Mutating a minibinder against a Paenibacillus sigma subunit

The target is RNA polymerase subunit sigma from Paenibacillus, possibly a single domain of it.

Target sequence: MGSVKIDIHEKDRKYTQTYALNTPKGVARLLRDRYRIAERRFKGDTAASDILIDLSSAIESAGLTQRQAEALALVHGKWQLTHQEAAKVMGVGRRSVTQFVNEVYGKLAAIYKRWNYGEIIVEYTETEGERDIER

Starting sequence of the 91-residue minibinder: NNKKIEKILKALLKLIKELKKIVIEIAKKNGYSESQIEDILDMFEAPEFILEILLMMAKNGKGTEKQVKDVIKFIIRVIRFILKKLKKRNQ

The two are predicted to dock like this:
């Protein structure tokens, strides 16, 4: 008796996400998925740890202004505020928040380009992470 | 005067750290789960990050009084936002 057949009633849907970290768009995608990647560390994914360590190093190297750092922390922190919500917290207009985060993406992409980073490809499954329905 | 700015930023960072400790103690006494406590701790991430950046700037001679004024306004606004979020969840 080498295996047990379990009733397969759960569907695994896999998809890949590409992060072209030498581009602002790829950085924006990485920051969007930052905490999904963080969850993979708790499942023993050492590549996820490397990605997050490098992200932290890039942020430290980017020379962000105070406003850029505020926008990064609000929009791409654990709260994941909309640009409008972040604008209210920062006391600025929504377009200013959008400008600040775009500047962050550009600064981080420049760091990754200097490090000779290219694409990072991560495979996700639909049943892997539970989604918090928070709003 | 960067030394004065550095002292103020250190005091603000200490204040944030003390508020975290107090909030954690209250949450544990009132039976909050580990998940709820982690959410509370995450609420302080933004002000701590900003204060650490500004403190490093002040140590490197690049601190300004405007930075201190702006970060205090930012902290107050973040705290108000956090309290509003806690109030909604307390239903």

Every structure and binding outcome described here is a computed prediction, and none has been measured.

The first mutant carries Leu54Asn/Phe74His, in the binder's second and third helices. Against the baseline, meaning the best design so far and at present the starting one, it loses heavily on predicted affinity. Binder Leu54 rests against target Gln66, and binder Phe74 covers target Glu70 and Leu74. With both replaced, the binder cannot be placed reliably. Making these hydrophobic side chains polar plausibly costs useful packing, though their effects cannot be separated.

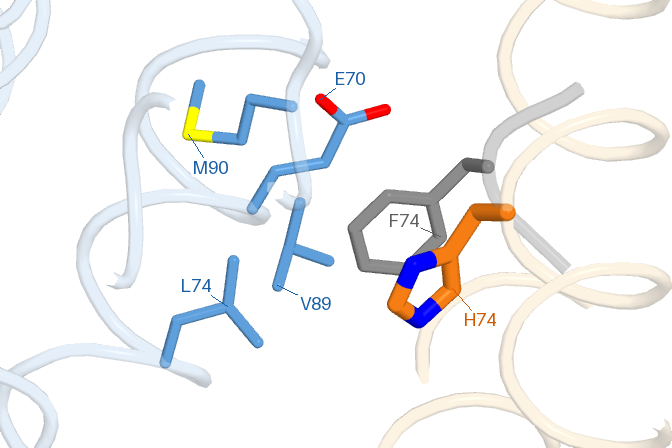
Phe74His overlaid on the baseline pose near target Glu70, Leu74, Val89 and Met90, with the old side chain gray, the new one orange and target residues blue. Throughout, dashed lines are the polar contacts of just the one model drawn; the description keeps to bonds found in a majority of the models.

The Met43Phe/Gln67Tyr/Phe74Tyr mutant is predicted to bind much worse. In the baseline, binder Met43 lies against Trp79 in a target loop, binder Gln67 grazes target Gln66, and binder Phe74 meets a target helix. The mutations add two aromatic rings and a hydroxyl at these sites. Crowding is a possible cause, but there is no dependable complex in which to check.

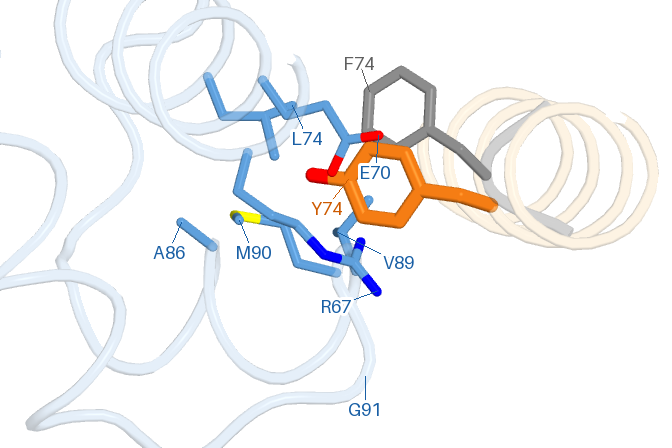
Phe74Tyr overlaid on the baseline pose near target Glu70, Leu74, Val89 and Met90.

Once Ala46Asn is made in the second helix, the binder is expected to grip more loosely than the baseline does. The alanine only brushes target Ala73 and Leu74. Asparagine reaches target Gly77 and Trp79 and hydrogen bonds to the backbone of target Lys78. However, binder Met43 trades its packing against target Trp79 for a backbone hydrogen bond, and binder Phe81 leaves target Val89. The new contacts apparently do not repay the lost hydrophobic ones.

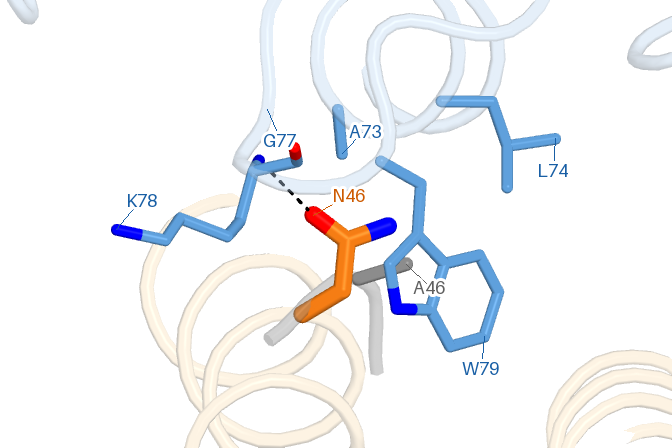
Ala46Asn near target Ala73, Leu74, Gly77, Lys78 and Trp79, with the baseline overlaid on the mutant pose.

Met57Glu is predicted to be affinity-preserving, and the baseline stays. Both side chains at this second-helix position make only glancing contact with target Leu64. The site seems peripheral enough to accept a charge without gaining anything from it.

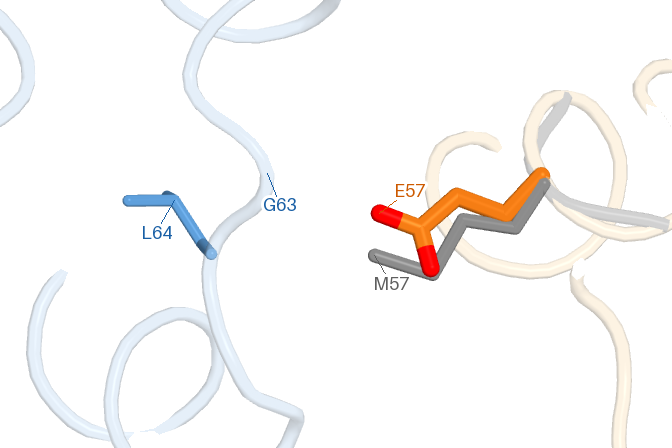
Met57Glu near target Gly63 and Leu64, with the baseline overlaid on the mutant pose.

Arg77His, in the third helix, appears to impair binding in the prediction. The long arginine lies against target Val89, whereas the shorter histidine hydrogen bonds to that residue's backbone. Binder Glu45 gains a salt bridge to target Arg34, but binder Met43 and Phe81 lose their packing with target Trp79 and Val89, respectively. Here too, lost packing may outweigh added polar bonds.

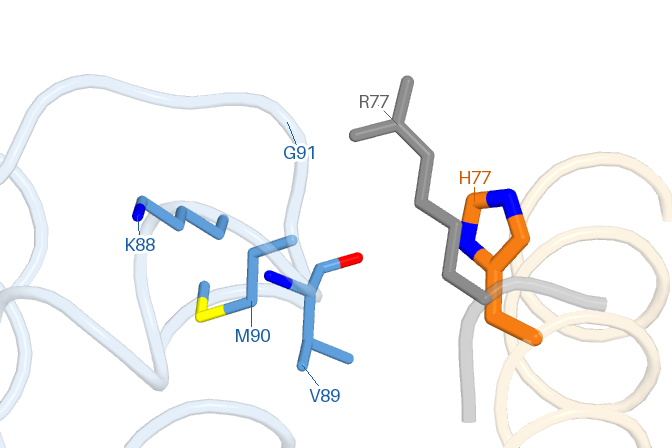
Arg77His beside target Lys88, Val89, Met90 and Gly91.

Against the baseline, Phe49Lys/Phe74Tyr loses by a wide margin on computed affinity. Binder Phe49, in the second helix, sits on the nonpolar target residues Ile59 and Ala73, which offer nothing to offset a buried lysine charge. That is a reasonable suspicion, but the mutant has no trustworthy pose, and the tyrosine replacing the ring over target Glu70 and Leu74 may contribute.

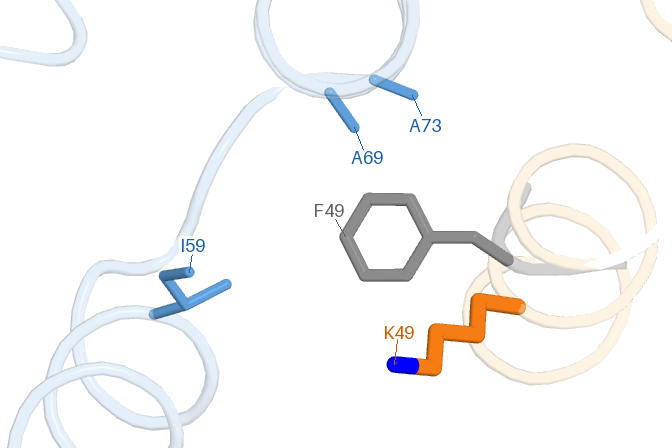
Phe49Lys overlaid on the baseline pose near target Ile59, Ala69 and Ala73.

The Phe49Leu/Arg89Ala mutant probably binds worse, according to the prediction. Binder Arg89, in the third helix, has no stable contact with the target, so attention falls on position 49. Leucine is still hydrophobic but may be too small to cover target Ile59 and Ala73 as the ring does. The mutant's placement is too uncertain to confirm this.

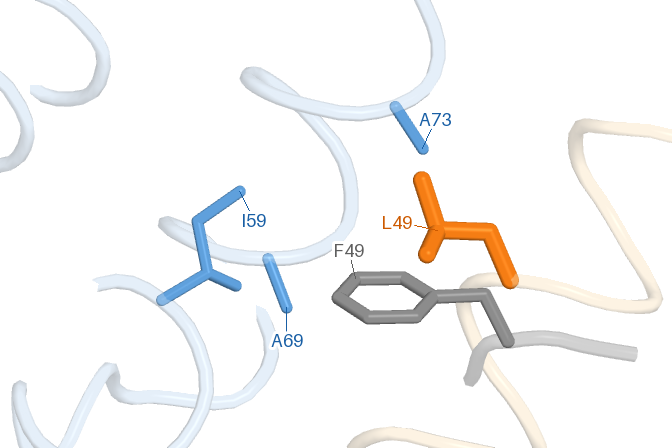
Phe49Leu beside target Ile59, Ala69 and Ala73.

With Ser35Glu/Asn60Lys in place, the binder is expected to hold the target more tightly, and this mutant becomes the baseline. Neither of these second-helix positions touches the target consistently, before or after, so the contacts do not explain the gain. Glutamate and lysine generally favor helices more than serine and asparagine do, which might steady the binding helix.

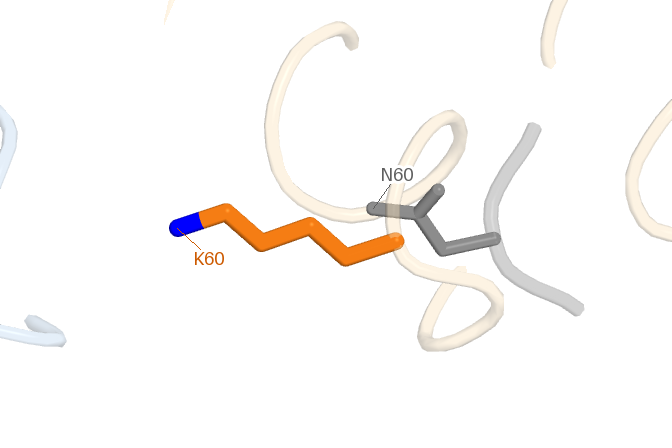
Asn60Lys, with no target residue near enough to be drawn.

Gln67Asp is computed to be strongly affinity-lowering. The glutamine, in the binder's third helix, only skims target Gln66, yet the mutant finds no convincing binding position. So slight a contact does not account for the loss. Aspartate is a poor helix former and adds negative charge near binder Asp70, and either property could matter.

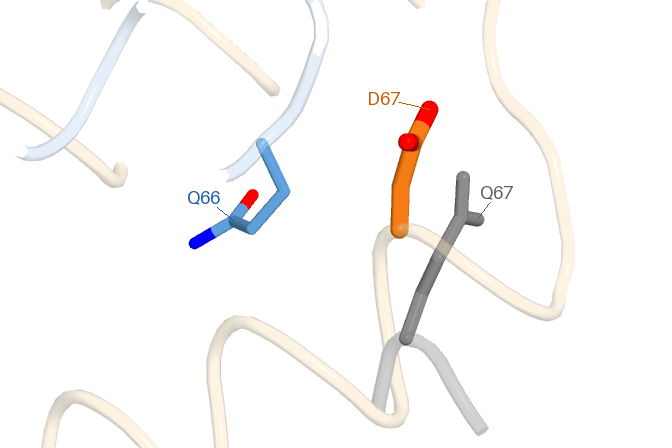
Gln67Asp beside target Gln66.

Leu54Phe/Val78Ile appears to weaken modelled binding. Binder Phe54 keeps the leucine's contact with target Gln66 and adds target Ala69. In the third helix, Ile78 meets target Trp79, where the valine had only grazed target Val89. Meanwhile, binder Phe49, Arg77 and Lys85 lose packing with target Ala69, Val89 and Trp79, respectively. The larger side chains may gain their contacts at the expense of others.

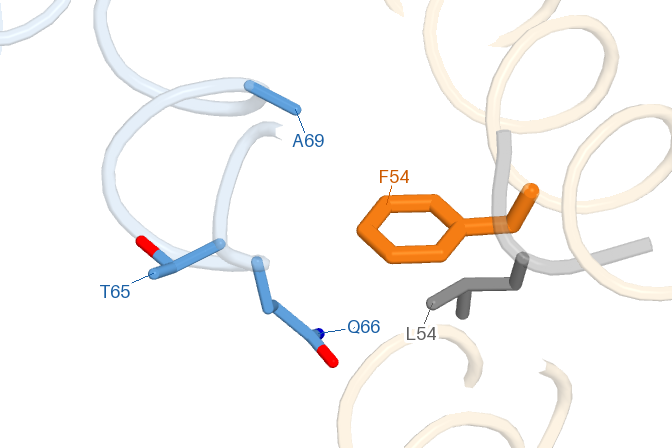
Leu54Phe beside target Thr65, Gln66 and Ala69.

Compared with the baseline, Asp42Glu/Ala46Asn loses badly on predicted affinity. Binder Asp42 forms a salt bridge with target Lys78, and binder Ala46 sits one helical turn away, by target Ala73 and Leu74. Lengthening both leaves no reliable complex to inspect. Ala46Asn is already unfavorable alone and probably contributes, while the glutamate's share is unknown.

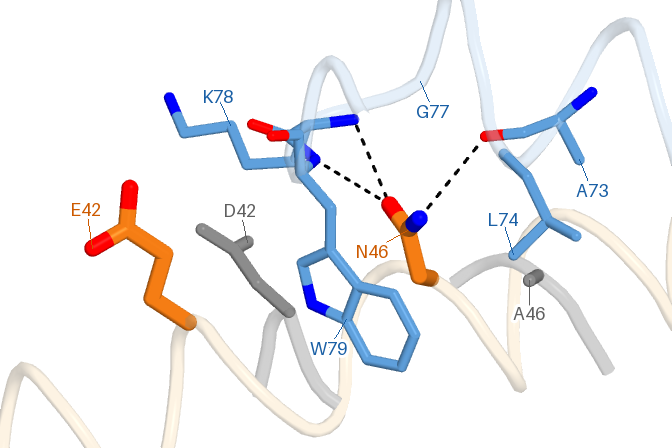
Asp42Glu/Ala46Asn beside target Ala73, Leu74, Gly77, Lys78 and Trp79.

The Asp39Phe/Asp42Glu/Met57Gln mutant is predicted to bind better, and all three second-helix mutations pass into the baseline. Binder Asp39 hardly reaches target Trp79, whereas Phe39 packs against it. Binder Glu42 gives up the salt bridge to target Lys78 but lies against both that lysine and Trp79, and Gln57 remains at the edge of target Leu64. Binder Met43 and Arg77 also gain packing with target Leu81 and Met90, respectively, although binder Lys85 leaves the tryptophan. A phenyl ring suits tryptophan's broad face, which may explain the gain, but no mutant tests it alone.

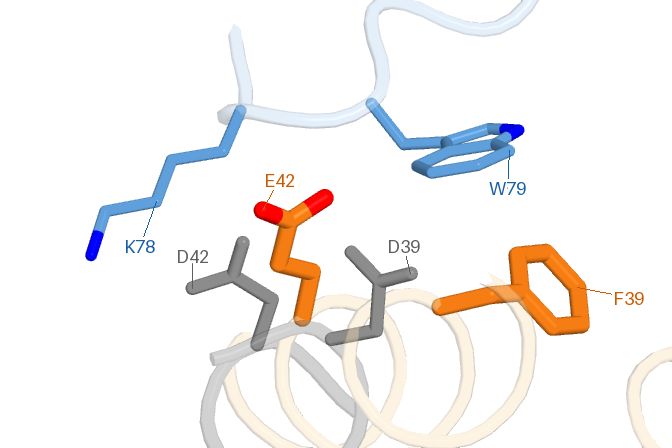
Asp39Phe and Asp42Glu beside target Lys78 and Trp79.

Once Phe49Met is made, the modelled grip is looser than the baseline's. The binder's ring now spans target Ile59, Ala69, Leu72 and Ala73, and methionine retains only Leu72 and Ala73. This single mutation supports what the leucine mutant suggests: hydrophobic character alone seems insufficient, and the patch favors a broad, rigid ring.

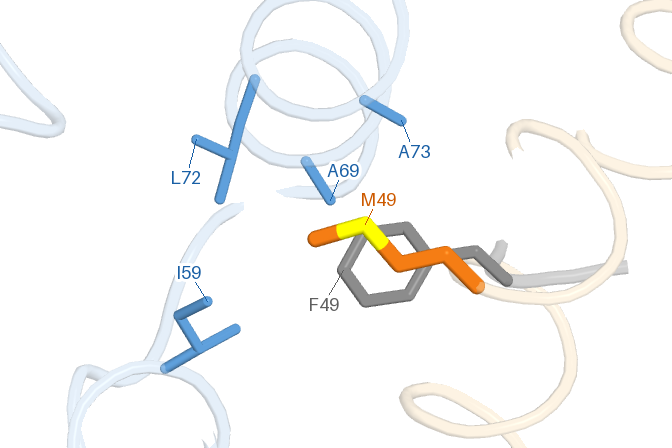
Phe49Met beside target Ile59, Ala69, Leu72 and Ala73.

The prediction classes Gln67Asn/Asp70Leu, both in the third helix, as affinity-lowering. Binder Asn67 turns a faint contact with target Gln66 into a hydrogen bond. Binder Leu70, like the aspartate, only skims that glutamine, and it also brushes target Glu70. Binder Met43 shifts from target Leu81 to Trp79. An exposed hydrogen bond competes with water and may be worth little, while the leucine finds no hydrophobic partner on the target.

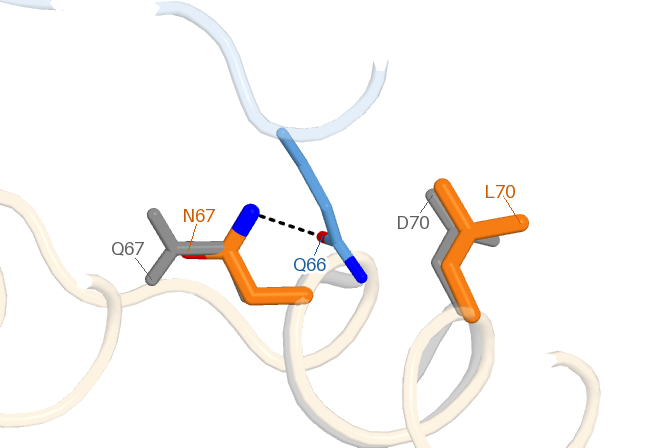
Gln67Asn/Asp70Leu beside target Gln66.

Arg77Lys/Val78Glu appears to leave predicted binding about the same, so the baseline is kept. Binder Arg77 lies along target Val89, Met90 and Gly91, whereas lysine makes no lasting contact. Binder Glu78 reaches target Trp79, replacing the valine's light touch on target Val89. The binder also docks differently, so the tie does not show that these side chains are interchangeable in the baseline pose.

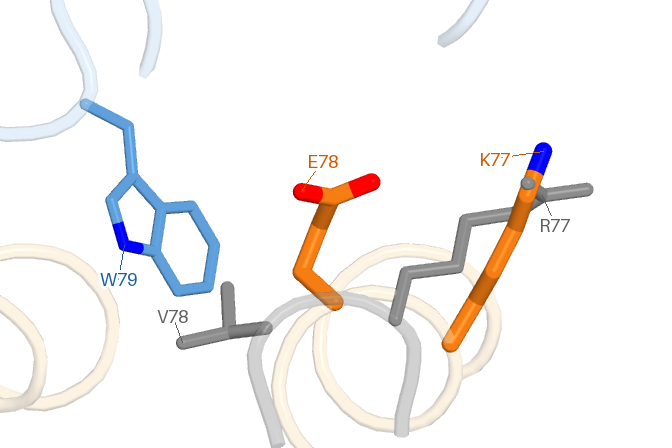
Arg77Lys/Val78Glu near target Trp79, with the baseline overlaid on the mutant pose.

Against the baseline, Ala46Phe/Gln57Asn falls far behind on predicted affinity. Both positions go from faint to definite contact: binder Phe46 presses on target Ala73, Leu74 and Trp79, and binder Asn57 hydrogen bonds to the backbone of target Leu64. Yet binder Met43, Phe49 and Arg77 part from target Leu81, Ile59 and Met90, respectively. The new ring may act as a wedge that disturbs the wider fit.

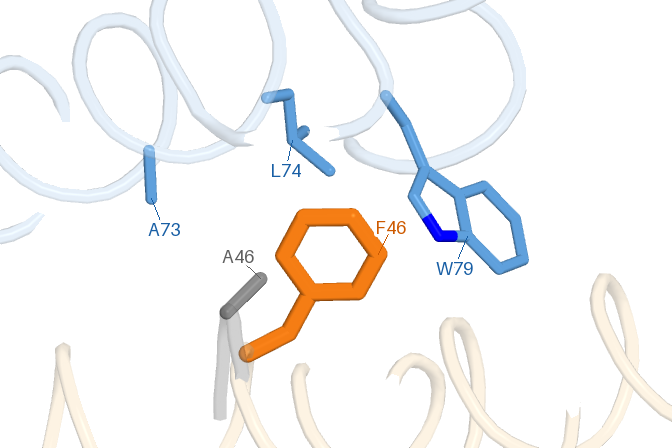
Ala46Phe beside target Ala73, Leu74 and Trp79.

The third-helix mutant Asp70Asn/Phe74Tyr/Phe81Trp is expected to bind much worse. Binder positions 70 and 74 keep their partners. Binder Phe81 lies on target Leu81, Glu85 and Val89, while the bulkier tryptophan keeps only Leu81 and adds target Trp79. The salt bridge from binder Lys85 to target Glu85 also disappears. This rearrangement may be costly, although every mutant containing Phe74Tyr has fared very poorly, always alongside other mutations.

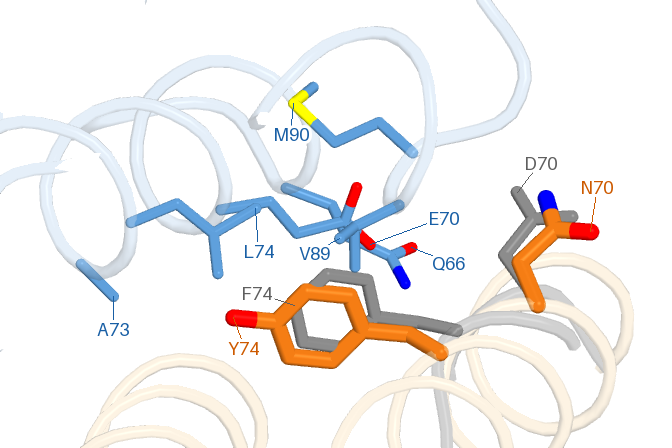
Asp70Asn and Phe74Tyr near target Gln66, Glu70, Leu74 and Val89.

With Ala46Met alone, the binder is predicted to grip far more loosely than the baseline does. Methionine packs against target Leu74, which alanine only brushes. Binder Glu42 gains a hydrogen bond to target Trp79, and binder Met43 loses target Leu81. These modest changes hardly explain so large a drop, but together with the asparagine and phenylalanine mutants, the result suggests that position 46 has room only for a small side chain.

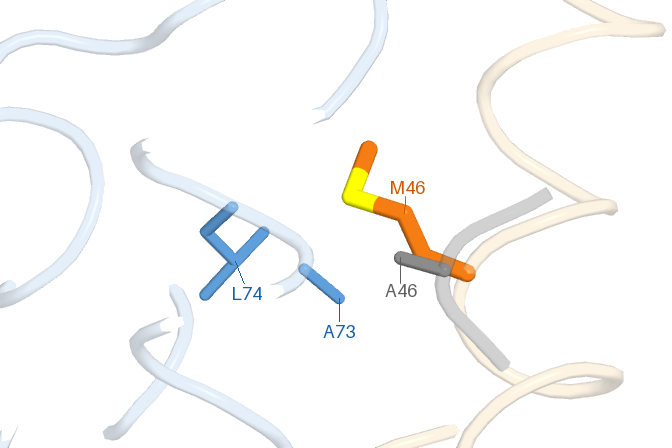
Ala46Met beside target Ala73 and Leu74.

Ile50Tyr, in the second helix, is predicted to be strongly affinity-enhancing and becomes the baseline. Isoleucine packs against target Gln66, Ala69 and Glu70. Tyrosine preserves that packing and adds hydrogen bonds to the glutamine and glutamate, so a ring with a polar tip seems well matched to this partly polar stretch of helix. Binder Glu45 also gains a salt bridge to target Arg34 and a hydrogen bond to the backbone of target Lys78. Binder Met43 regains target Trp79, while binder Arg77 loses its packing with target Met90.

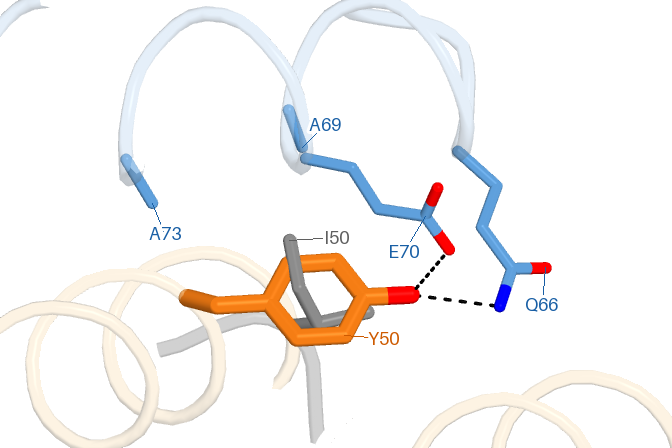
Ile50Tyr beside target Gln66, Ala69, Glu70 and Ala73.

The best design overall carries Ser35Glu/Asp39Phe/Asp42Glu/Ile50Tyr/Met57Gln/Asn60Lys. It is predicted to bind far better than the starting design, and its interface is modelled with confidence.

Final sequence: NNKKIEKILKALLKLIKELKKIVIEIAKKNGYSEEQIEFILEMFEAPEFYLEILLMQAKKGKGTEKQVKDVIKFIIRVIRFILKKLKKRNQ

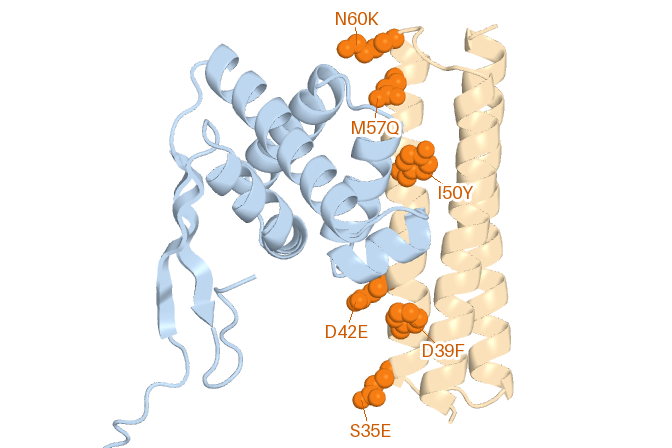
The whole final complex, with the target pale blue, the binder pale orange and side chains that differ from the start as orange spheres.

For this target, the predictions favor a binder whose second helix presents two neighboring aromatic residues. Phe49 covers the hydrophobic patch of target Ile59, Leu72 and Ala73, and Tyr50 both packs against and hydrogen bonds to target Gln66 and Glu70. The tyrosine is the only gain traced to a single mutation. Earlier in that helix, the favored design meets target Trp79 with aromatic Phe39 and the long side chains of Glu42 and Met43, while acidic Glu45 engages target Arg34 and Tyr35. Farther along, binder Ile53 and Met56 add packing, and Gln57 and Lys60 hydrogen bond to the target backbone.

On the third helix, the predictions favor keeping Phe74 over target Glu70 and Leu74, and Phe81 over target Leu81, Glu85 and Val89. Long basic side chains complete this face, with binder Arg77 bonding to the backbone of target Val89 and Met90, and binder Lys85 pairing with target Glu85.

The predictions argue against enlarging binder Ala46, giving up the ring at position 49, or placing aspartate at 67 or histidine at 77. More polar rings at 74 and tryptophan at 81 also look unfavorable, though that evidence comes only from combined mutations. A new contact often comes with weaker predicted binding when packing is lost elsewhere, so each mutation is best judged across the whole interface.